Substitutions in a minibinder against Helcococcus cytidine deaminase

The surface that the binder covered on cytidine deaminase from Helcococcus consisted mostly of loops, with contributions from helices and strands. It combined hydrophobic side chains with charged residues and exposed backbone groups available for hydrogen bonding. The binder, a helical protein of 69 residues, met it with its first two helices.

Target sequence: MIKEDIRMALEYLKNSDAPYSNFNVAAVLTDINDNKFVGVNVETISLTSNVCAERNAIFTAITEGSKKFKRVVIVGGKNGKVTSYTPPCGVCRQMLRDYCDPETFDVVIAIDEDNYQEFKLKDLLPHSFGPENLED

Starting binder sequence: SSENRQKYFMIILTWEDIQVYREMLAEFRRMGMTKTARKLQEKIPLHYQDLRDHLAKKGLTMDDLAEIV

Structure prediction before any mutation:
């Protein structure tokens, strides 16, 4: 459930490795079979090689054989303190679009179990371009 | 910035989408995927219209965008 995913994201947030920005993010990705995959952001000094929490979770899921997702829960904050909503960036939203139905995929941005916002991916990425637009 | 991301939520998200799709369009063209490129190109104006609408809801225009993003 969403509250359980928020608790899990908050727990894993401490594993985020963001020494250059000090902005820590954790994401819990749920597949269509209710399996969960956690990702945290990882920064490098180049900054162009940074991996956001959402993409990290997708990479983990794919490595474990899961490719169809229904929800992502995201928490984030400066120095690991979650005081505001952290929406997914455009690169992450487009990557999620590759693996889900934007009409039904839930994006949850949370501060805590009592303070969260729910969106469908289509609400955050309207008029999206997806795999179905690649015709042979 | 973090403060601007909260204050201008949909403006910033829509601008990010535009950047992603412009990069994708350039890549499709470089690879010779002209039919795919046309399909994507037709969607980009819709994102710009959304961006203008989000700006207008805050009393802003495209001239203000550089201060936000």
């Amino acid at each position: 459930m969403i509250k359980e995913d928020i608790r899990m994201a908050l727990e894993y947030l401490k594993n985020s490795d963001a020494p250059y920005s000090n902005f820590n993010v954790a994401a819990v990705l749920t597949d269509i079979n209710d399996n969960k995959f956690v990702g945290v952001n990882v920064e490098t000094i180049s900054l162009t090689s940074n991996v956001c929490a959402e993409r990290n979770a997708i990479f983990t899921a794919i490595t474990e054989g899961s490719k169809k997702f229904k929800r992502v829960v995201i928490v984030g904050g400066k120095n690991g303190k979650v005081t505001s909503y952290t929406p997914p960036c455009g690169v992450c939203r487009q990557m999620l679009r590759d693996y889900c139905d934007p009409e039904t995929f839930d994006v949850v941005i949370a501060i805590d179990e009592d303070n969260y916002q729910e969106f469908k991916l289509k609400d955050l990425l309207p008029h999206s371009f997806g795999p179905e637009n690649l015709e042979d | 910035s973090s403060e601007n991301r909260q204050k201008y939520f949909m403006i910033i998200l829509t601008w990010e989408d535009i950047q992603v799709y412009r990069e994708m369009l350039a890549e499709f063209r470089r690879m010779g995927m002209t039919k795919t490129a046309r399909k994507l190109q037709e969607k980009i104006p819709l994102h710009y219209q959304d961006l203008r609408d989000h700006l207008a809801k805050k009393g802003l225009t495209m001239d203000d965008l550089a201060e936000i993003v």

All structures and effects on binding described here came from computation, not experiment. Each trial was made on the current lead, the best design up to that point, and compared with it. All substitutions were in the binder, and residues numbered 84 or higher belong to the target.

1. The first substitution was L to V at position 13, in helix 1, where leucine lay against target P87, R93 and L124 and hydrogen-bonded to R93 through its backbone. The variant ranked worse than the starting design. No reliable model of the complex emerged, so contacts could not explain the loss.

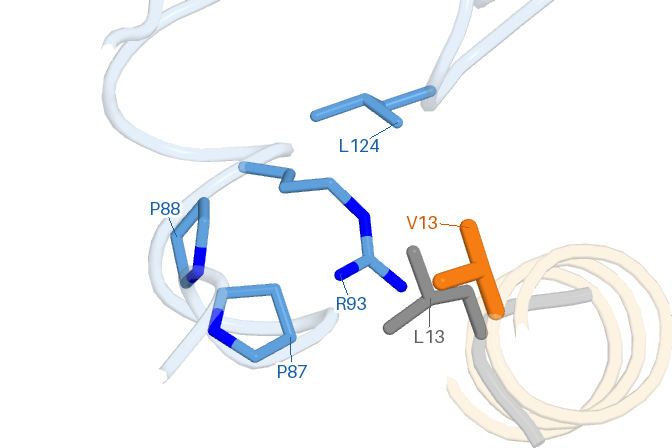
L to V at position 13, with the old side chain in gray, the new one in orange and target P87, P88, R93 and L124 in blue. Dashes in these pictures mark polar contacts in a single prediction; only those that persist from model to model count as bonds in the text.

2. The same leucine, beside target P87, R93 and L124, was replaced again, with L to D at position 13. Predicted binding was greatly reduced. The binder could not be placed with confidence, but burying a carboxylate against proline and leucine would plausibly be costly.

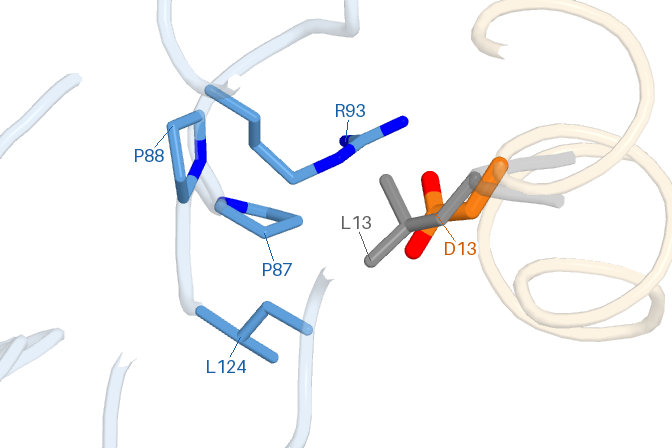
L to D at position 13, with target P87, P88, R93 and L124.

3. D to N at position 17 was paired with A to P at position 66. D17 had formed a salt bridge with target R93 and touched L125, while A66, in helix 3, had no lasting target contact. The pair was computed to be favorable and entered the current lead. N17 hydrogen-bonded to R93 and the L124 backbone and still touched L125, although binder L13 lost P87 and binder E16 lost its bond to G90. The amide's ability to donate a hydrogen bond may explain the gain, but neither substitution was tested alone.

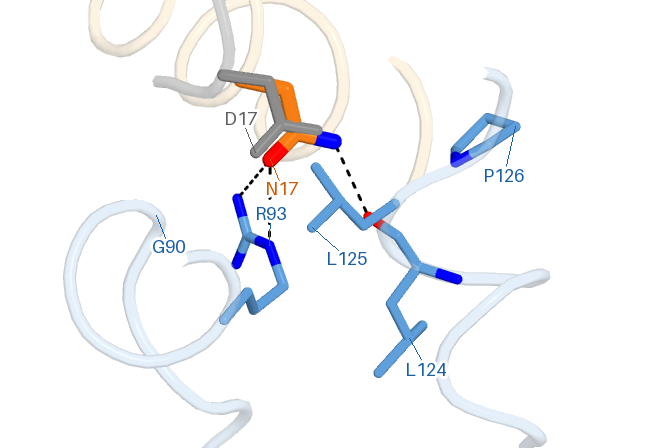
D to N at position 17, with target R93, L124 and L125.

4. This trial combined Y to K at position 21 with H to V at position 47. Y21 had rested against target Q94, L125, S128 and F129, hydrogen-bonding to Q94 and the F129 backbone. H47, in helix 2, had touched H127 and bonded to the backbone of P126 and H127. The design ranked worse. K21 made only a hydrogen bond to the H127 backbone, and V47 simply leaned on H127. These losses probably outweighed gains between binder E16 and G90 and between binder M24 and F129.

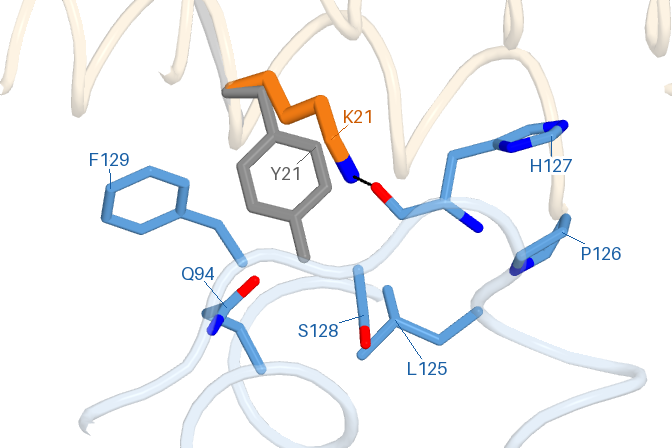
Y to K at position 21, with target Q94, L125, H127 and F129.

5. F to M at position 9 replaced a ring that contacted target P87, F119 and L124. The substitution was predicted to boost binding and was carried forward. M9 retained P87 and F119, while binder L13 regained P87 and binder E16 regained its bond to G90. A flexible side chain may have let helix 1 settle better, even though binder R5 now approached the similarly charged target R93.

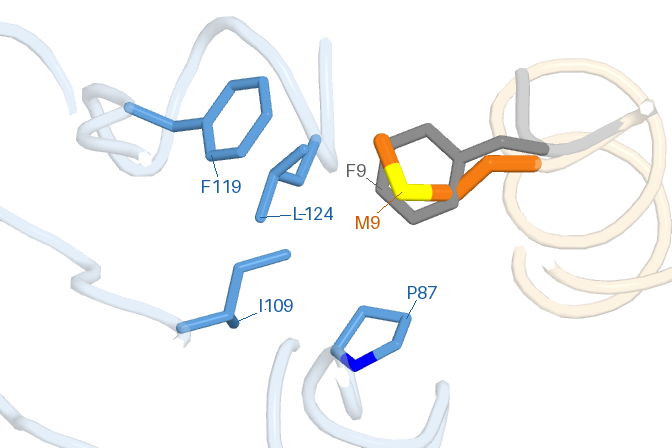
F to M at position 9, with target P87, I109, F119 and L124.

6. M to V at position 24 accompanied D to Q at position 50. M24 had touched target Q94, and D50 had hydrogen-bonded to H127. Together the substitutions were predicted to be very harmful. V24 had no persistent target contact, and Q50 lay against P126 without the H127 bond. Either loss could have been responsible.

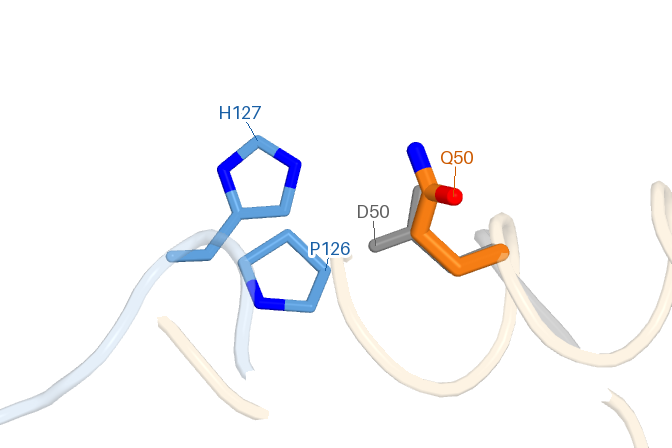
D to Q at position 50, with target P126 and H127.

7. Next came M to W at position 9 and N to Y at position 17. M9 had contacted target P87 and F119, while N17 had bonded to R93 and the L124 backbone beside L125. The variant ranked far worse. Its bound arrangement was uncertain, although the large rings may have crowded helix 1 away from the surface.

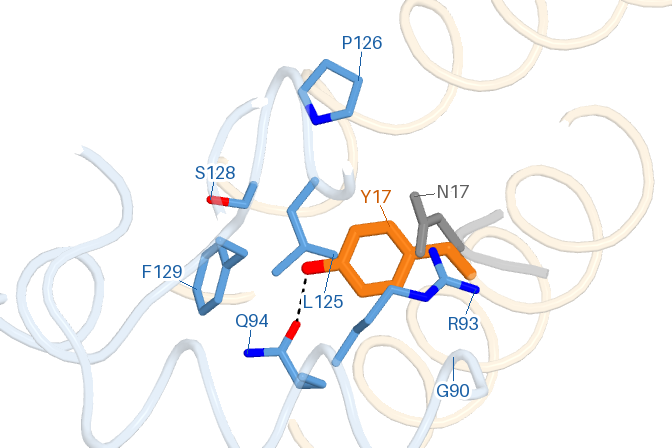
N to Y at position 17, with target R93, Q94 and L125.

8. L to V at position 13 was repeated on the current lead, where leucine contacted target P87, R93 and L124. This time predicted binding was essentially unchanged, and the substitution was not adopted. V13 kept R93, including the backbone bond, and L124 but lost P87, while binder R5 no longer sat close to R93. The contrast with trial 1 suggested that tolerance of a smaller hydrophobic residue depended on the rest of the binder.

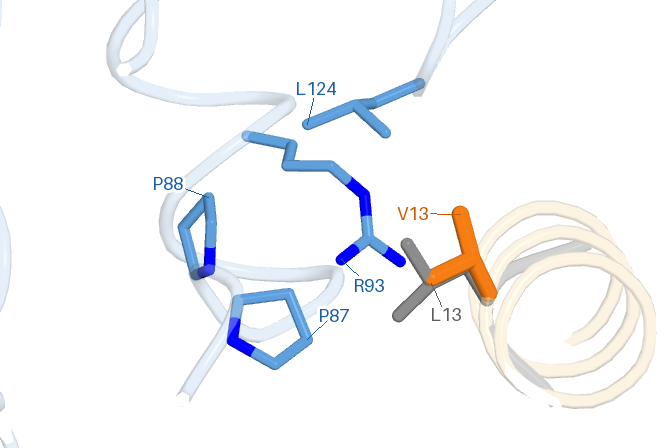
L to V at position 13, with target P87, P88, R93 and L124.

9. Y to K at position 21 was tried alone, replacing the tyrosine that spanned target Q94, L125, S128 and F129. It was computed to be strongly unfavorable. K21 only grazed the target, binder L13 lost L124, and binder H47 lost H127, although binder M24 reached F129. The ring therefore seemed to support neighboring contacts as well as its own.

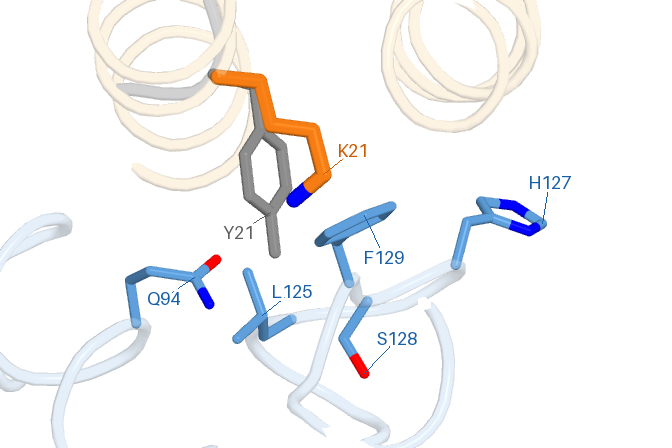
Y to K at position 21, with target Q94, L125, S128 and F129.

10. E to R at position 16 was combined with K to R at position 43. E16 had formed a salt bridge with target R93 and a hydrogen bond to the G90 backbone, and K43 had lain along S128 and F129. The pair was predicted to diminish binding sharply, and no dependable complex was obtained. Repulsion between R16 and target R93 was a likely cause, though a contribution from R43 could not be excluded.

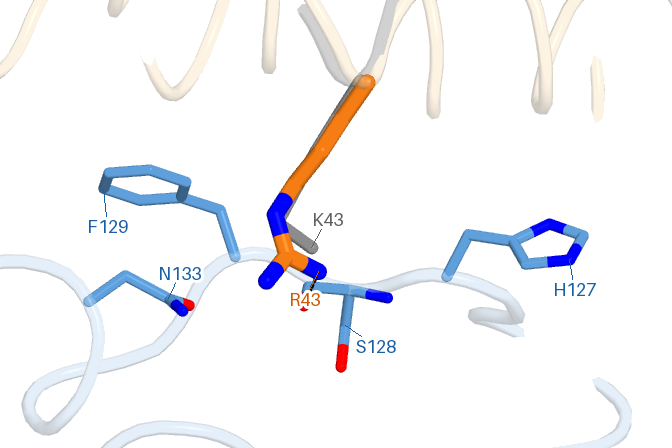
K to R at position 43, with target H127, S128, F129 and N133.

11. L to V at position 13 was joined by H to V at position 47. L13 had contacted target P87, R93 and L124, and H47 had bonded to the backbone of P126 and H127. The design ranked much worse. V13 preserved the leucine's contacts, but V47 scarcely reached the loop, and binder Y21 left Q94 and bonded to the H127 backbone. Given trial 8, position 47 was the more probable source of the loss.

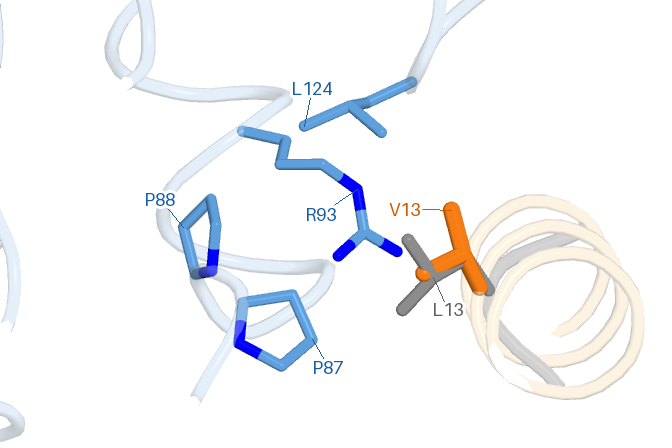
L to V at position 13, with target P87, P88, R93 and L124.

12. This trial made E to D at position 16 and T to M at position 36. E16 had engaged target G90 and R93, and T36 had touched F129. Predicted binding was reduced. D16 kept both the hydrogen bond and the salt bridge, while M36 contacted L134 in place of F129. These contacts did not clearly explain the outcome.

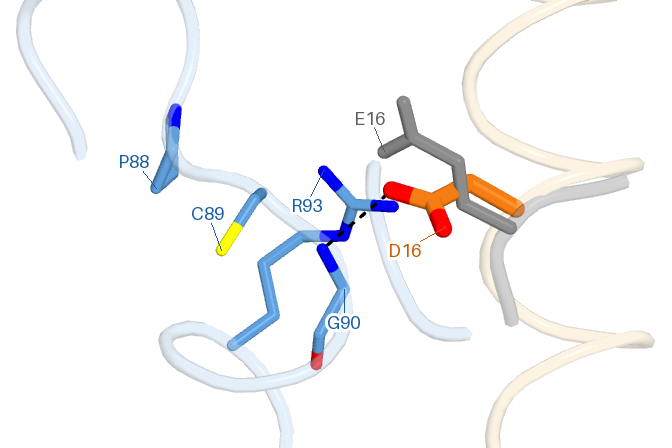
E to D at position 16, with target P88, C89, G90 and R93.

13. L to F at position 13 came with L to E at position 40. L13 had sat among target P87, R93 and L124, and L40 against F129. The combination was computed to be highly unfavorable and gave no trustworthy bound structure. Excess bulk at position 13 or a charge beside the target's aromatic ring might account for this.

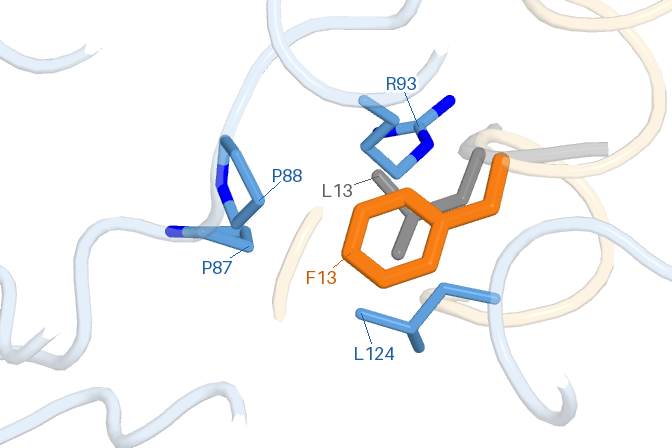
L to F at position 13, with target P87, P88, R93 and L124.

14. H to V at position 47 was made alone, replacing the histidine that bonded to the backbone of target P126 and H127. It was predicted to be very harmful. V47 still touched H127, but its side chain could form no hydrogen bonds. Binder Y21 again traded Q94 for the H127 backbone, and binder L13 lost L124, suggesting that the histidine helped align both helices. Why the pair in trial 4, made on an earlier lead, cost less than either single substitution remained unclear.

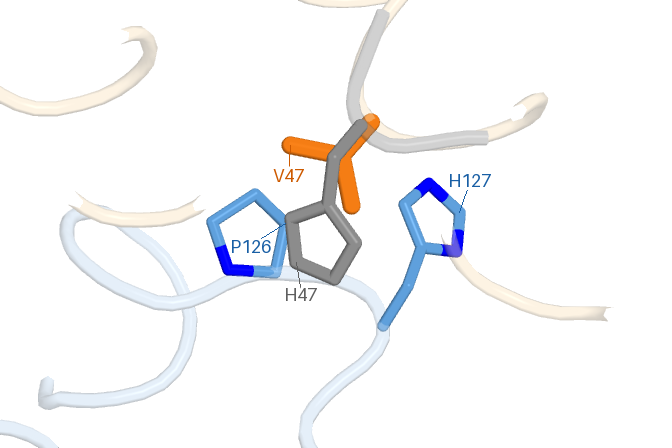
H to V at position 47, with target P126 and H127.

15. N to I at position 17 was paired with Y to H at position 21. N17 had bonded to target R93 and the L124 backbone, and Y21 had bridged Q94 and the loop containing F129. The variant ranked far worse. I17 touched R93 and L125 without hydrogen bonding, H21 kept only the bond to Q94, and binder L13 lost L124. Both the missing bonds and the reduced ring packing probably contributed.

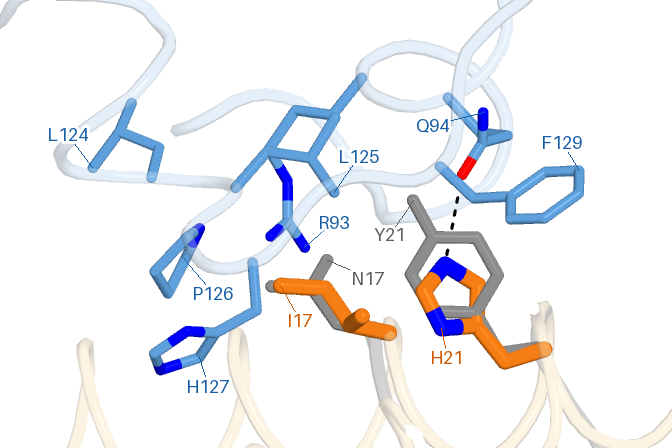
Y to H at position 21 and N to I at position 17, with target R93, Q94, L124, L125 and F129.

16. T to S at position 36 altered a helix 2 residue that had rested on target F129. Predicted binding was improved, and the variant became the current lead. S36 hydrogen-bonded to the E135 backbone and, through both its side chain and backbone, to D136, while binder M24 picked up F129. Keeping the hydroxyl without the methyl group may have let the target's C-terminal tail come closer, an arrangement not seen with methionine in trial 12.

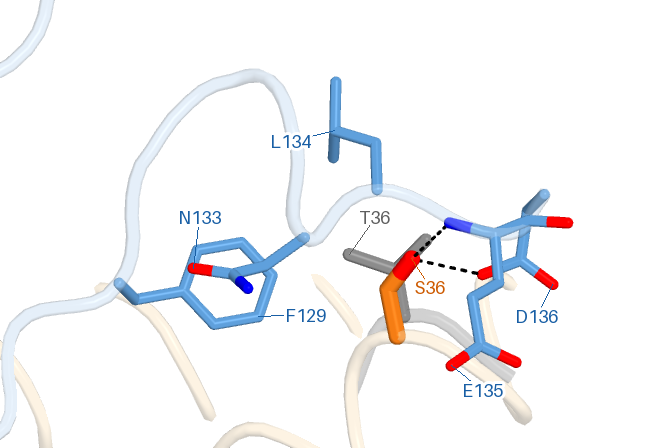
T to S at position 36, with target F129, E135 and D136.

17. Q to E at position 6 changed a residue near the start of helix 1 that contacted target S84. The substitution was predicted to be harmless but brought no clear gain, so it was not kept. E6 only brushed S84, which implied that this peripheral contact contributed little.

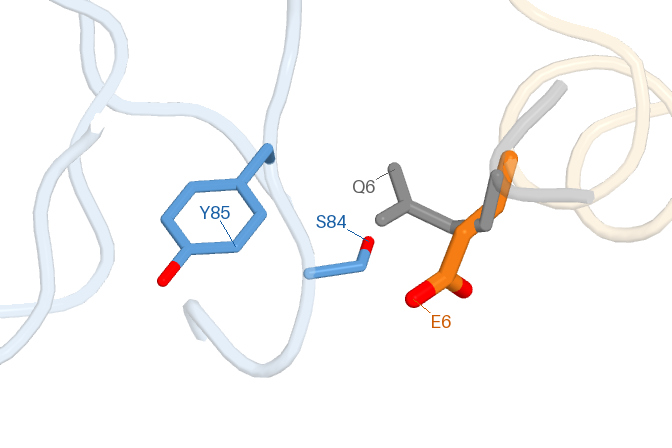
Q to E at position 6, with target S84 and Y85.

18. Q to L at position 6 replaced the same glutamine beside target S84. The design ranked about the same, and the current lead stood. L6 lay against Y85 instead, consistent with an edge position that accepted quite different side chains.

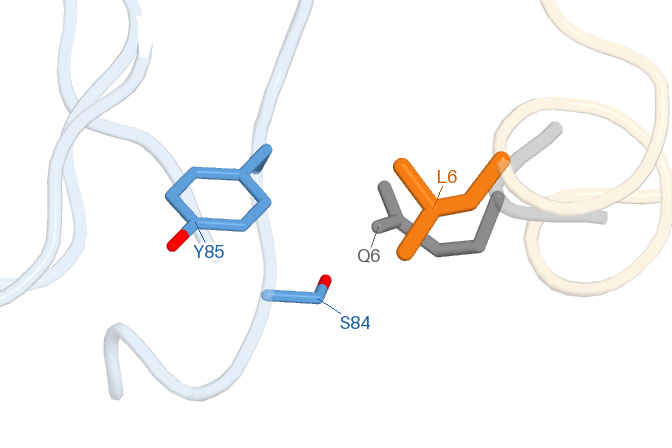
Q to L at position 6, with target S84 and Y85.

19. Q to E at position 6 was combined with H to V at position 47. Q6 had touched target S84, and H47 had bonded to the backbone of P126 and H127. Predicted binding was greatly reduced. E6 kept S84, but V47 touched H127 without bonding, binder Y21 lost Q94, and binder L13 lost L124. Trials 14 and 17 pointed to removal of the histidine as the cause.

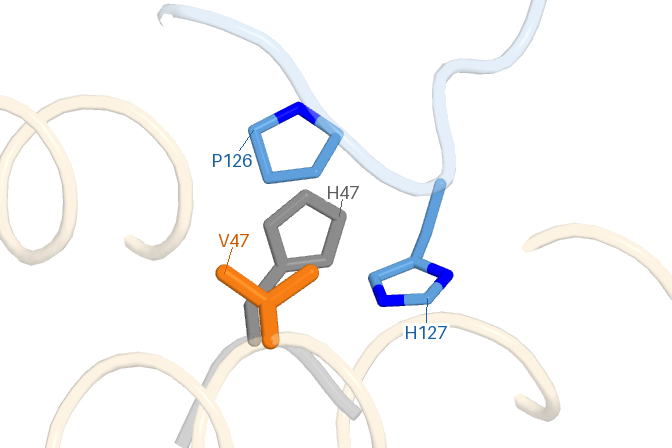
H to V at position 47, with target P126 and H127.

The best design overall came from trial 16. It carried D to N at position 17, A to P at position 66, F to M at position 9 and T to S at position 36. It ranked far better than the starting design, and its interface was predicted with confidence.

Final binder sequence: SSENRQKYMMIILTWENIQVYREMLAEFRRMGMTKSARKLQEKIPLHYQDLRDHLAKKGLTMDDLPEIV

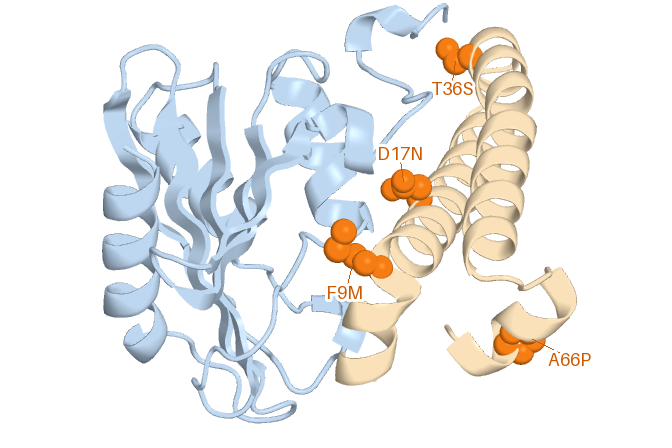
The final complex, with the target in pale blue, the binder in pale orange and side chains that differ from the start as orange spheres.

Against this target, the predictions favored a binder that combined hydrophobic packing with hydrogen bonds to exposed loop backbone. The clearest preferences were tyrosine at position 21, spanning target Q94 and F129, and histidine at position 47, bonding to P126 and H127. Flexible methionine suited position 9 beside P87 and F119, and a small hydroxyl side chain suited position 36 beside E135 and D136. Position 13 called for a moderately sized aliphatic residue, most dependably leucine, whereas position 6 was permissive. Evidence from paired substitutions was less direct, but supported an amide at 17 and glutamate at 16 near target R93, along with retention of binder M24, L40 and D50. The predictions argued against aspartate at 13, lysine at 21 and valine at 47 and, more tentatively, against bulkier rings at 9, 13 or 17, a positive charge at 16 and a negative charge at 40.